Q: What is the target?

A: It is a bacterial STAS/SEC14 domain-containing protein, and the binder is a minibinder of 84 residues built from four helices. Everything reported here, structures and outcomes alike, comes from a structure prediction model; nothing has been tested in the lab.

Target sequence: MVERIRFIKHAGRDILLLDFSNFNADDFFEAIDFAKDVIASQPEKSLLTLTDVTGARFDKYVTMELKEFASHNKPYVKAAAVVGVKGLKEVILNTIMLFSQRKFHAFDSIEDAKEWLTKN

Q: Where does the binder sit?

A: It covers two target helices and the loops beside them. The surface is largely nonpolar, with L66, A70, L88, V91, I92, L93, I96, M97 and F99, but it is edged with positive charge from K60, K67, K89 and R102. In the starting model, binder helices 1 and 4 do most of the work, while helices 2 and 3 reach L88.

Starting binder sequence: NNNSSSSTGKAILRAIARALFEAAEENGGNERYKRIAKALERAAEEEPFVTLDSLSSLLSKIFKDNDDDDDDLVAFIDLMFAFL

The two are predicted to dock like this:
Amino acid sequence: MVERIRFIKHAGRDILLLDFSNFNADDFFEAIDFAKDVIASQPEKSLLTLTDVTGARFDKYVTMELKEFASHNKPYVKAAAVVGVKGLKEVILNTIMLFSQRKFHAFDSIEDAKEWLTKN
Amino acid sequence: NNNSSSSTGKAILRAIARALFEAAEENGGNERYKRIAKALERAAEEEPFVTLDSLSSLLSKIFKDNDDDDDDLVAFIDLMFAFL
């Protein structure tokens, strides 16, 4: 778990990596619980997060848990990027986020996500 | 409040349709994206009310009716509305 949920450096800034890549549905619950503890230890409005869902599989129970996770994280997160959302889902995500006050966006690569997170 | 929520719901439908038309053009005229985009535009024009509460269900129906029978997509749409 520590290898998947950790701080990385980019351009002198800290980014919290949430590596959910290749998860089956059952893998999410332990990782979310761990991530919630890490996030809750941080100052409010301080976090840049990068979530990798490449190859991950979701079901309705994981979706419910991710909704609660998003609510939990809201006071701590300044900006959030996700990678591994492709095609139709990427279009939907980035379009819906235009109507949100959250700073949240999908990217095609980890490198693009890191640049976007640290430019602001 | 149906009036305020319906206005935003229809705006989201139209925005997704526009984004899908643009993505289709950039990717060699993706017919699935065009078909879905047309269905979203029709819904924005023809539905009497598109509230934020009903929008997730409406999107899921539109995607399923237009050759997208992906339950993972339905769950994903539901998750995205938690961010609004």
């Amino acid at each position: 778990m520590v290898e998947r949920i950790r701080f990385i450096k980019h351009a002198g800034r800290d980014i919290l990596l949430l590596d959910f890549s290749n998860f089956n549905a059952d893998d999410f619950f332990e990782a979310i619980d761990f991530a919630k503890d890490v996030i809750a230890s941080q100052p409010e409005k301080s976090l840049l997060t990068l979530t990798d869902v490449t190859g991950a599989r979701f079901d309705k129970y994981v979706t419910m848990e991710l909704k609660e996770f998003a609510s939990h994280n809201k006071p701590y997160v300044k900006a959030a990027a996700v990678v591994g959302v492709k095609g139709l889902k990427e279009v939907i995500l980035n379009t819906i986020m235009l109507f949100s006050q959250r700073k949240f966006h999908a990217f095609d690569s980890i490198e693009d996500a890191k640049e976007w997170l640290t430019k602001n | 409040n149906n009036n305020s929520s319906s206005s935003t719901g229809k705006a989201i439908l139209r925005a997704i349709a526009r984004a899908l038309f643009e993505a289709a053009e950039e990717n060699g005229g993706n017919e699935r994206y065009k078909r879905i985009a047309k269905a979203l535009e029709r819904a924005a024009e023809e539905e009497p009310f598109v509230t934020l509460d009903s929008l997730s269900s409406l999107l899921s129906k539109i995607f399923k009716d237009n050759d997208d029978d992906d339950d993972d997509l339905v769950a994903f749409i539901d998750l995205m509305f938690a961010f609004l």

Each mutant below is compared with the working design, the best binder so far.

## I16E/D72S/F76M

Q: In the starting binder, I16 on helix 1 rests against the target's T95. On helix 4, D72 forms a salt bridge with K89, and F76 covers V85, K89, I92 and L93. What happens when all three change?

A: The mutant is predicted to be highly damaging, and the working design stays as it is. The model no longer settles on a reliable placement, so no new contacts can be read. One plausible factor is that D72S removes the charge that pairs with K89, but the three changes are not separated.

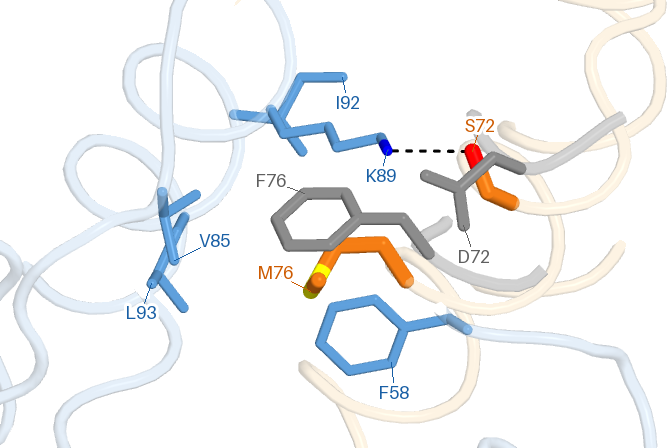
Close-up of F76M and D72S near target residues F58, V85, K89, I92 and L93, with the old side chains gray, the new ones orange and the target's residues blue. These views use one predicted model apiece and draw its polar contacts as dashes; the text goes by what most predictions agree on, which may be fewer bonds.

## F63T/L84Y

Q: F63 on helix 3 touches the target's L88 and I92, and L84, at the chain's end, touches I96, F99 and S100. Can threonine and tyrosine stand in for them?

A: The pair is predicted to be tolerated, scoring level with the working design, which is kept. T63 has no steady contact with the target. Y84 keeps the contacts of L84 and adds hydrogen bonds to the F99 backbone, through its side chain, and to S100, through its own backbone. Perhaps these offset the lost phenylalanine contact.

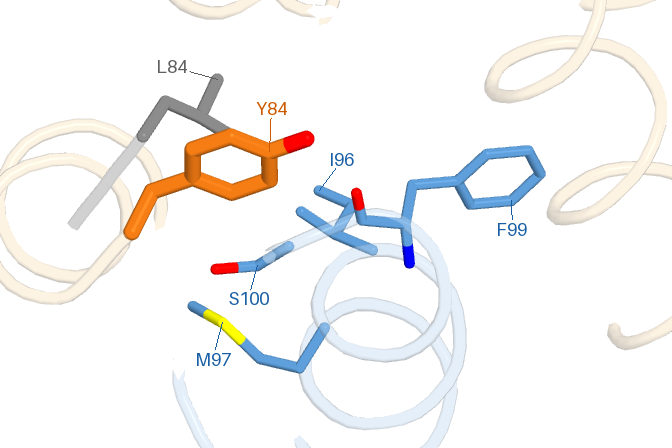
Close-up of L84Y with target residues I96, M97, F99 and S100.

## T8V/L20F/F63M

Q: On helix 1, T8 only grazes the target's F99, while L20 sits against L88 and V91. F63 on helix 3 meets L88 and I92. Do three new nonpolar side chains suit this surface?

A: This mutant scores below the working design, which carries on unchanged. V8 now rests on F99 and F20 meets L88 and I92, but M63 finds no steady partner. Y33 also loses its hydrogen bond to the L88 backbone. The larger F20 may disturb its neighbors, though the changes came together.

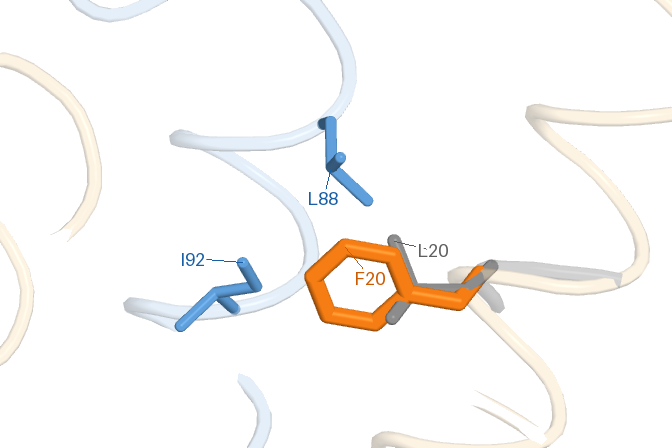
Close-up of L20F with target residues L88 and I92, the old binder laid onto the new pose.

## R32G/Y33Q/F83L

Q: On helix 2, R32 lies at the fringe of the target's L88, and Y33 both touches L88 and hydrogen-bonds to its backbone. F83 on helix 4 fills a pocket formed by A70, M97, R102 and F104, and its backbone bonds to S100. What if all three are replaced?

A: The mutant is expected to reduce affinity, so none of it is carried forward. G32 has no steady contact, and Q33 touches L88 without the hydrogen bond. L83 keeps most of its surroundings but loses A70. A likely reason is the loss of two aromatic rings from a nonpolar site.

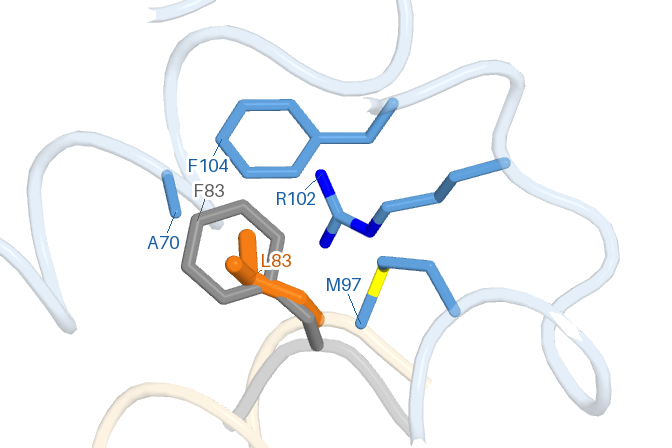
Close-up of F83L with target residues A70, M97, R102 and F104.

## A15L/D72G

Q: A15 on helix 1 lies against the target's F99, and D72 on helix 4 pairs with K89. How does the interface take a bulkier residue at one position and no side chain at the other?

A: Badly: the mutant scores far below the working design, which remains in place. L15 still touches F99, but its neighbor A11 no longer does, and G72 is left with only a faint contact to K89. Glycine has no charge to offer that lysine, which probably matters, although A15L may share the blame.

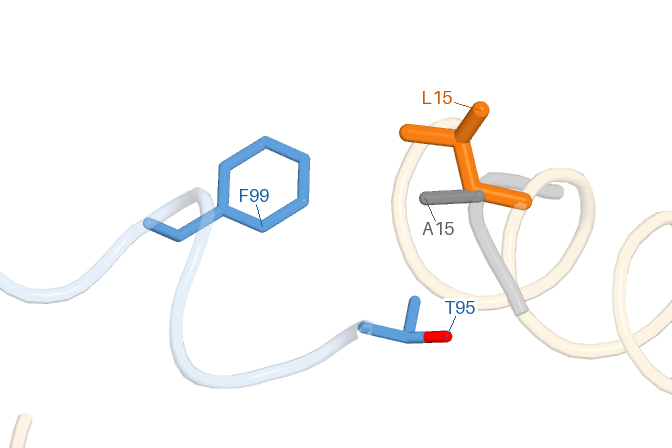
Close-up of A15L with target residues T95 and F99.

## I12R/F76L

Q: I12 on helix 1 sits on the target's F99, and F76 on helix 4 spans V85, K89, I92 and L93. Can arginine and leucine take over?

A: The pair is predicted to be severely damaging, and the working design is retained. The model gives no dependable placement, so the fate of either contact is unknown. Arginine would put a charge where a nonpolar side chain met F99, which may be part of the problem.

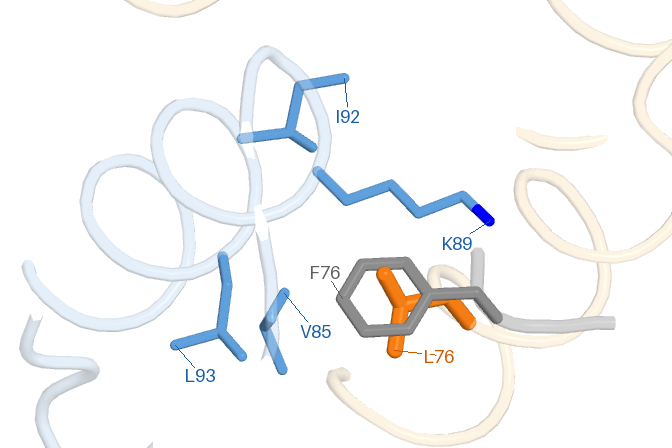
Close-up of F76L with target residues V85, K89, I92 and L93.

## Y33W/L73V/A75V

Q: Y33 on helix 2 touches the target's L88 and hydrogen-bonds to its backbone. On helix 4, L73 also touches L88, and A75 touches T63. Does swapping all three alter the prediction?

A: Hardly at all. The mutant is predicted to be tolerated, and the working design is not replaced. W33 gives up the hydrogen bond but reaches G87 as well as L88, while V73 and V75 keep their predecessors' partners. The new side chains still offer nonpolar surface, which may be why little changes.

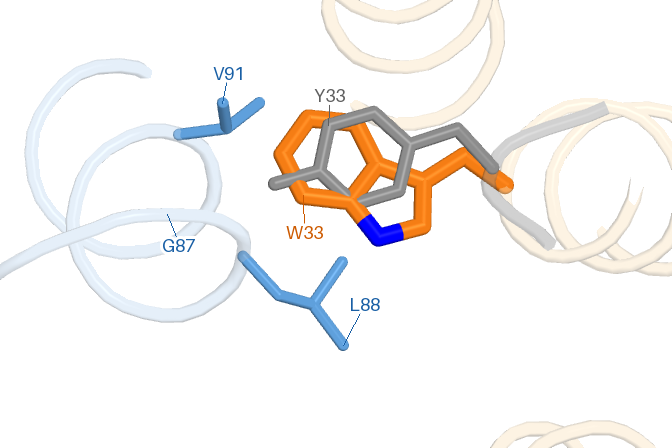
Close-up of Y33W with target residues G87, L88 and V91.

## D72E/A75L

Q: On helix 4, D72 forms its salt bridge with the target's K89, and A75 makes a small contact with T63. What do a longer acid and a larger nonpolar residue do here?

A: The mutant is predicted to be advantageous, and both changes are carried into the working design. E72 keeps the salt bridge and its side chain hydrogen-bonds to the F58 backbone. L75 touches D59 and K60 as well as T63. Extra reach with the charge preserved is a reasonable explanation, but the two effects cannot be split.

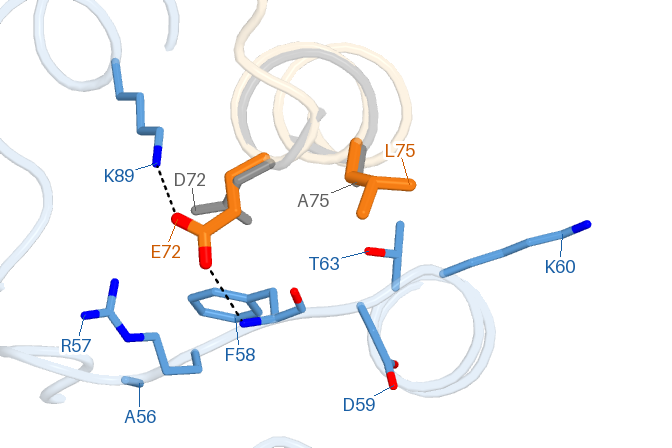
Close-up of D72E and A75L with target residues A56, R57, F58, D59, K60, T63 and K89.

## F63V/L73D/F81M

Q: In the updated binder, F63 on helix 3 touches the target's L88 and I92. On helix 4, L73 touches L88 and K89, and F81 touches I96. How does the trio of valine, aspartate and methionine fare?

A: It scores above the working design, and all three changes are kept. V63 holds on to L88 only, and M81 has just a slight contact with I96. D73, however, forms a salt bridge with K89. That added opposite charge is the likeliest benefit, though no mutant tests it alone.

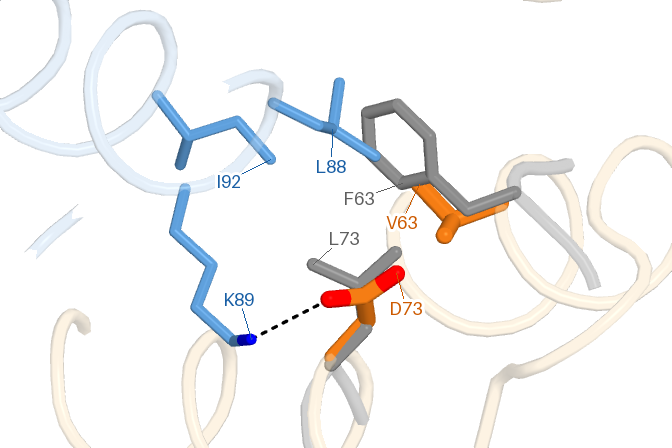
Close-up of L73D and F63V with target residues L88, K89 and I92.

## L52F/A82S

Q: L52 lies in a loop with no steady target contact, and A82 on helix 4 sits against the target's K67. Does changing them matter?

A: The mutant is predicted to be damaging, and the working design stands. F52 still has no steady contact, S82 keeps K67, and M81 even gains I96. The contacts do not explain the drop.

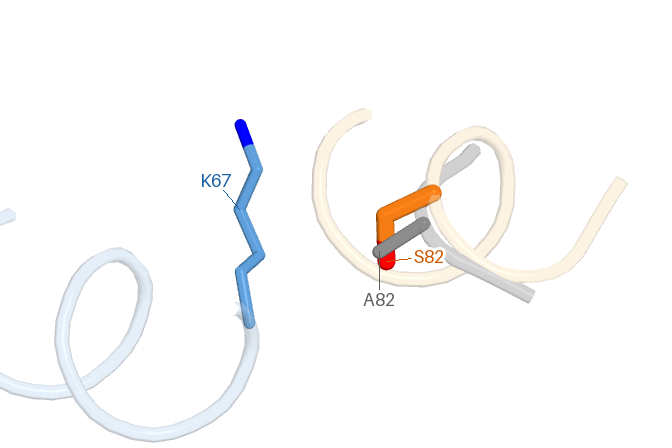
Close-up of A82S with target residue K67.

## I16L/A82S

Q: A82S returns, now beside I16L on helix 1. I16 touches the target's T95, and A82 touches K67. Is this pairing any different?

A: It scores about level with the working design, which is still kept. L16 touches I92 as well as T95, and S82 stays on K67. Leucine and isoleucine are similar in size and polarity, which fits the small effect. The result also suggests that A82S alone need not be harmful, making L52F the likelier source of the previous drop.

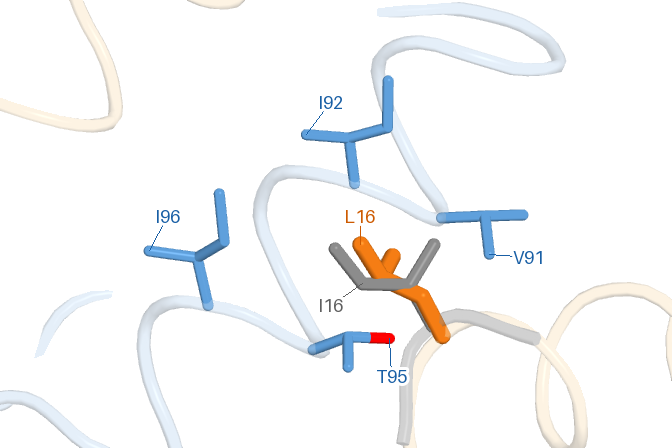
Close-up of I16L with target residues V91, I92, T95 and I96.

## N2P/R14K/I16L

Q: N2, near the start of the chain, and R14 on helix 1 have no steady target contact, while I16 touches the target's T95. What follows from changing them together?

A: No clear difference is predicted, and the working design does not change. P2 and K14 remain without steady contacts, and L16 reaches V91 and I92 in addition to T95. R14K keeps its positive charge and I16L stays nonpolar, so a mild result is unsurprising.

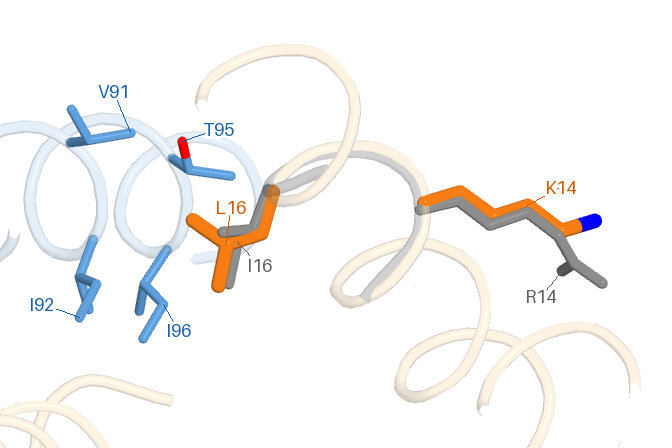
Close-up of I16L and R14K with target residues V91, I92, T95 and I96.

## A15I/I36K/L79I

Q: A15 on helix 1 touches the target's F99, I36 on helix 2 touches L88, and L79 on helix 4 touches L66 and K67. Can the interface absorb these replacements?

A: The mutant is expected to reduce affinity strongly, so the working design holds. I15 touches T95 and F99, K36 stays on L88, and I79 trades K67 for T63. Elsewhere, A11 leaves F99 and E72 loses its salt bridge with K89. Losing that charge pair probably contributes, whichever change causes it.

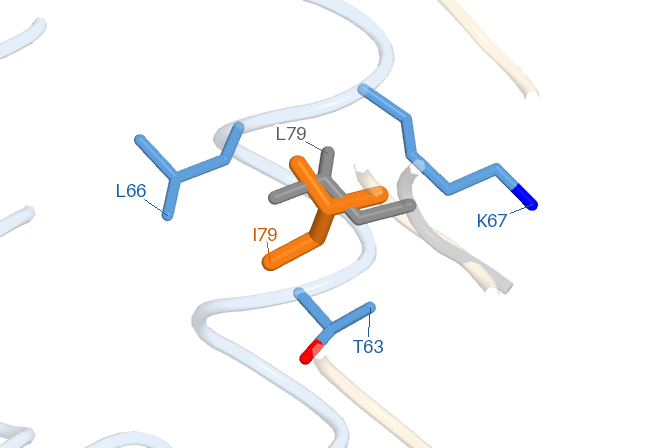
Close-up of L79I with target residues T63, L66 and K67.

## I36E/L79P/L84P

Q: I36 on helix 2 touches the target's L88, L79 on helix 4 touches L66 and K67, and L84 touches I96 and F99. What do a glutamate and two prolines do?

A: The modelled interaction gets much weaker, and the working design is unchanged. The whole binder shifts. E36 has only a marginal contact with L88, P79 moves to I96, P84 lies near K74, and E72 loses K89. Proline tends to disrupt helices, so L79P is a plausible contributor.

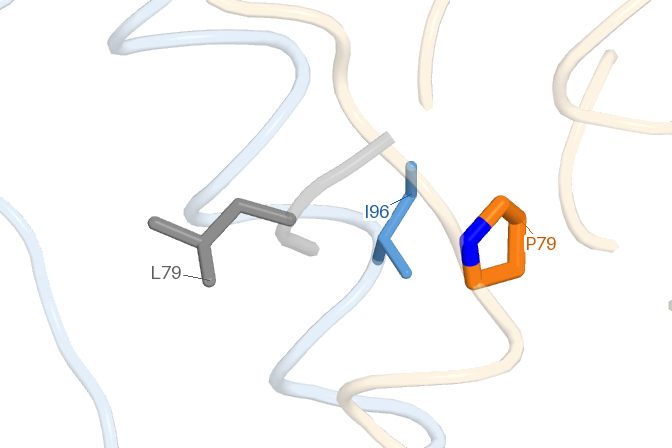
Close-up of L79P with target residue I96, the old binder laid onto the new pose.

## I12L/E72K/F83P

Q: I12 on helix 1 touches the target's F99, and E72 on helix 4 forms a salt bridge with K89. F83 fills the A70, M97, R102 and F104 pocket, with a backbone hydrogen bond to S100. What if all three change?

A: The mutant scores far below the working design, which is kept. No trustworthy placement emerges, so its contacts cannot be described. E72K would set lysine against K89, like charge facing like, which may account for some of the loss.

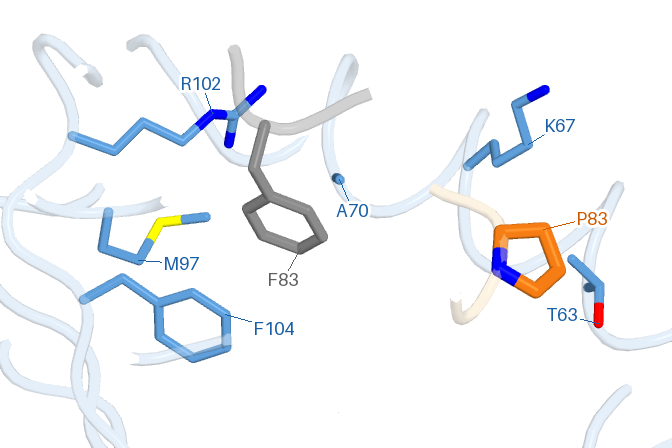
Close-up of F83P with target residues T63, K67, A70, M97, R102 and F104, the variant laid onto the earlier design's pose.

## Y33F/F76V/F83K

Q: Y33 on helix 2 touches the target's L88 and hydrogen-bonds to its backbone. On helix 4, F76 covers V85, K89, I92 and L93, and F83 occupies its pocket by A70, M97, R102 and F104. Can smaller or charged side chains serve instead?

A: The mutant is predicted to be damaging, and the working design remains. F33 loses the hydrogen bond, V76 touches only F58 and K89, and E72 gives up its salt bridge with K89. K83 stays near A70, M97 and F104 but brings its positive charge close to R102, a likely source of repulsion.

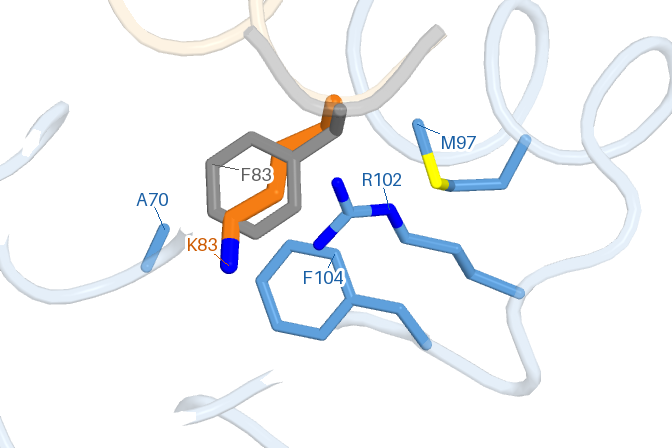
Close-up of F83K with target residues A70, M97, R102 and F104.

## The design that results

Q: Which binder comes out best?

A: It is the starting binder with D72E/A75L and F63V/L73D/F81M, and it is predicted to score far above the start.

Final binder sequence: NNNSSSSTGKAILRAIARALFEAAEENGGNERYKRIAKALERAAEEEPFVTLDSLSSLLSKIVKDNDDDDDEDVLFIDLMMAFL

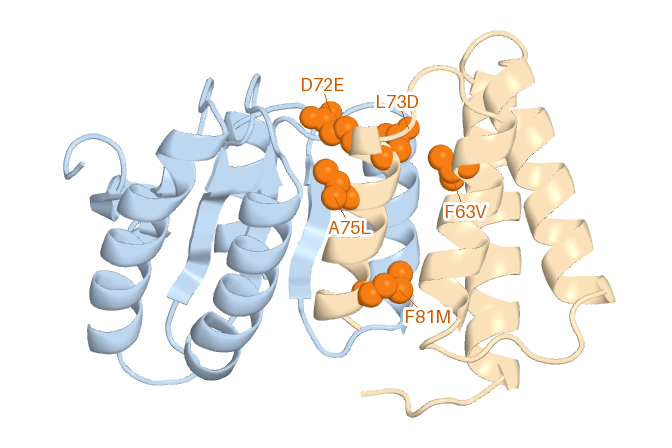
The whole final complex, with the target pale blue, the binder pale orange and the side chains that differ from the start shown as orange spheres.

## What this target wants from a binder

Q: Which positions carry the interface, and what do they need?

A: The predictions favor acids at 72 and 73, facing the target's K89. Every mutant that removes the acid at 72 does far worse, though always alongside other changes. At 75, a nonpolar side chain works, and leucine appears in an improved design.

Phenylalanine looks like the safest choice at 76 and 83, since every replacement tried there belongs to a losing mutant. Position 16 accepts isoleucine or leucine. Position 33 accepts tyrosine or, in one mutant, tryptophan. Position 63 is forgiving: valine sits in an improved design and threonine in a neutral one.

Q: What is best avoided?

A: The predictions advise against positive charge near K89 or R102, and against proline within helix 4. They also favor leaving I12, A15, I36 and L79 alone, because every mutant that changes them fares far worse. Those changes never came singly, so the warning is a cautious one.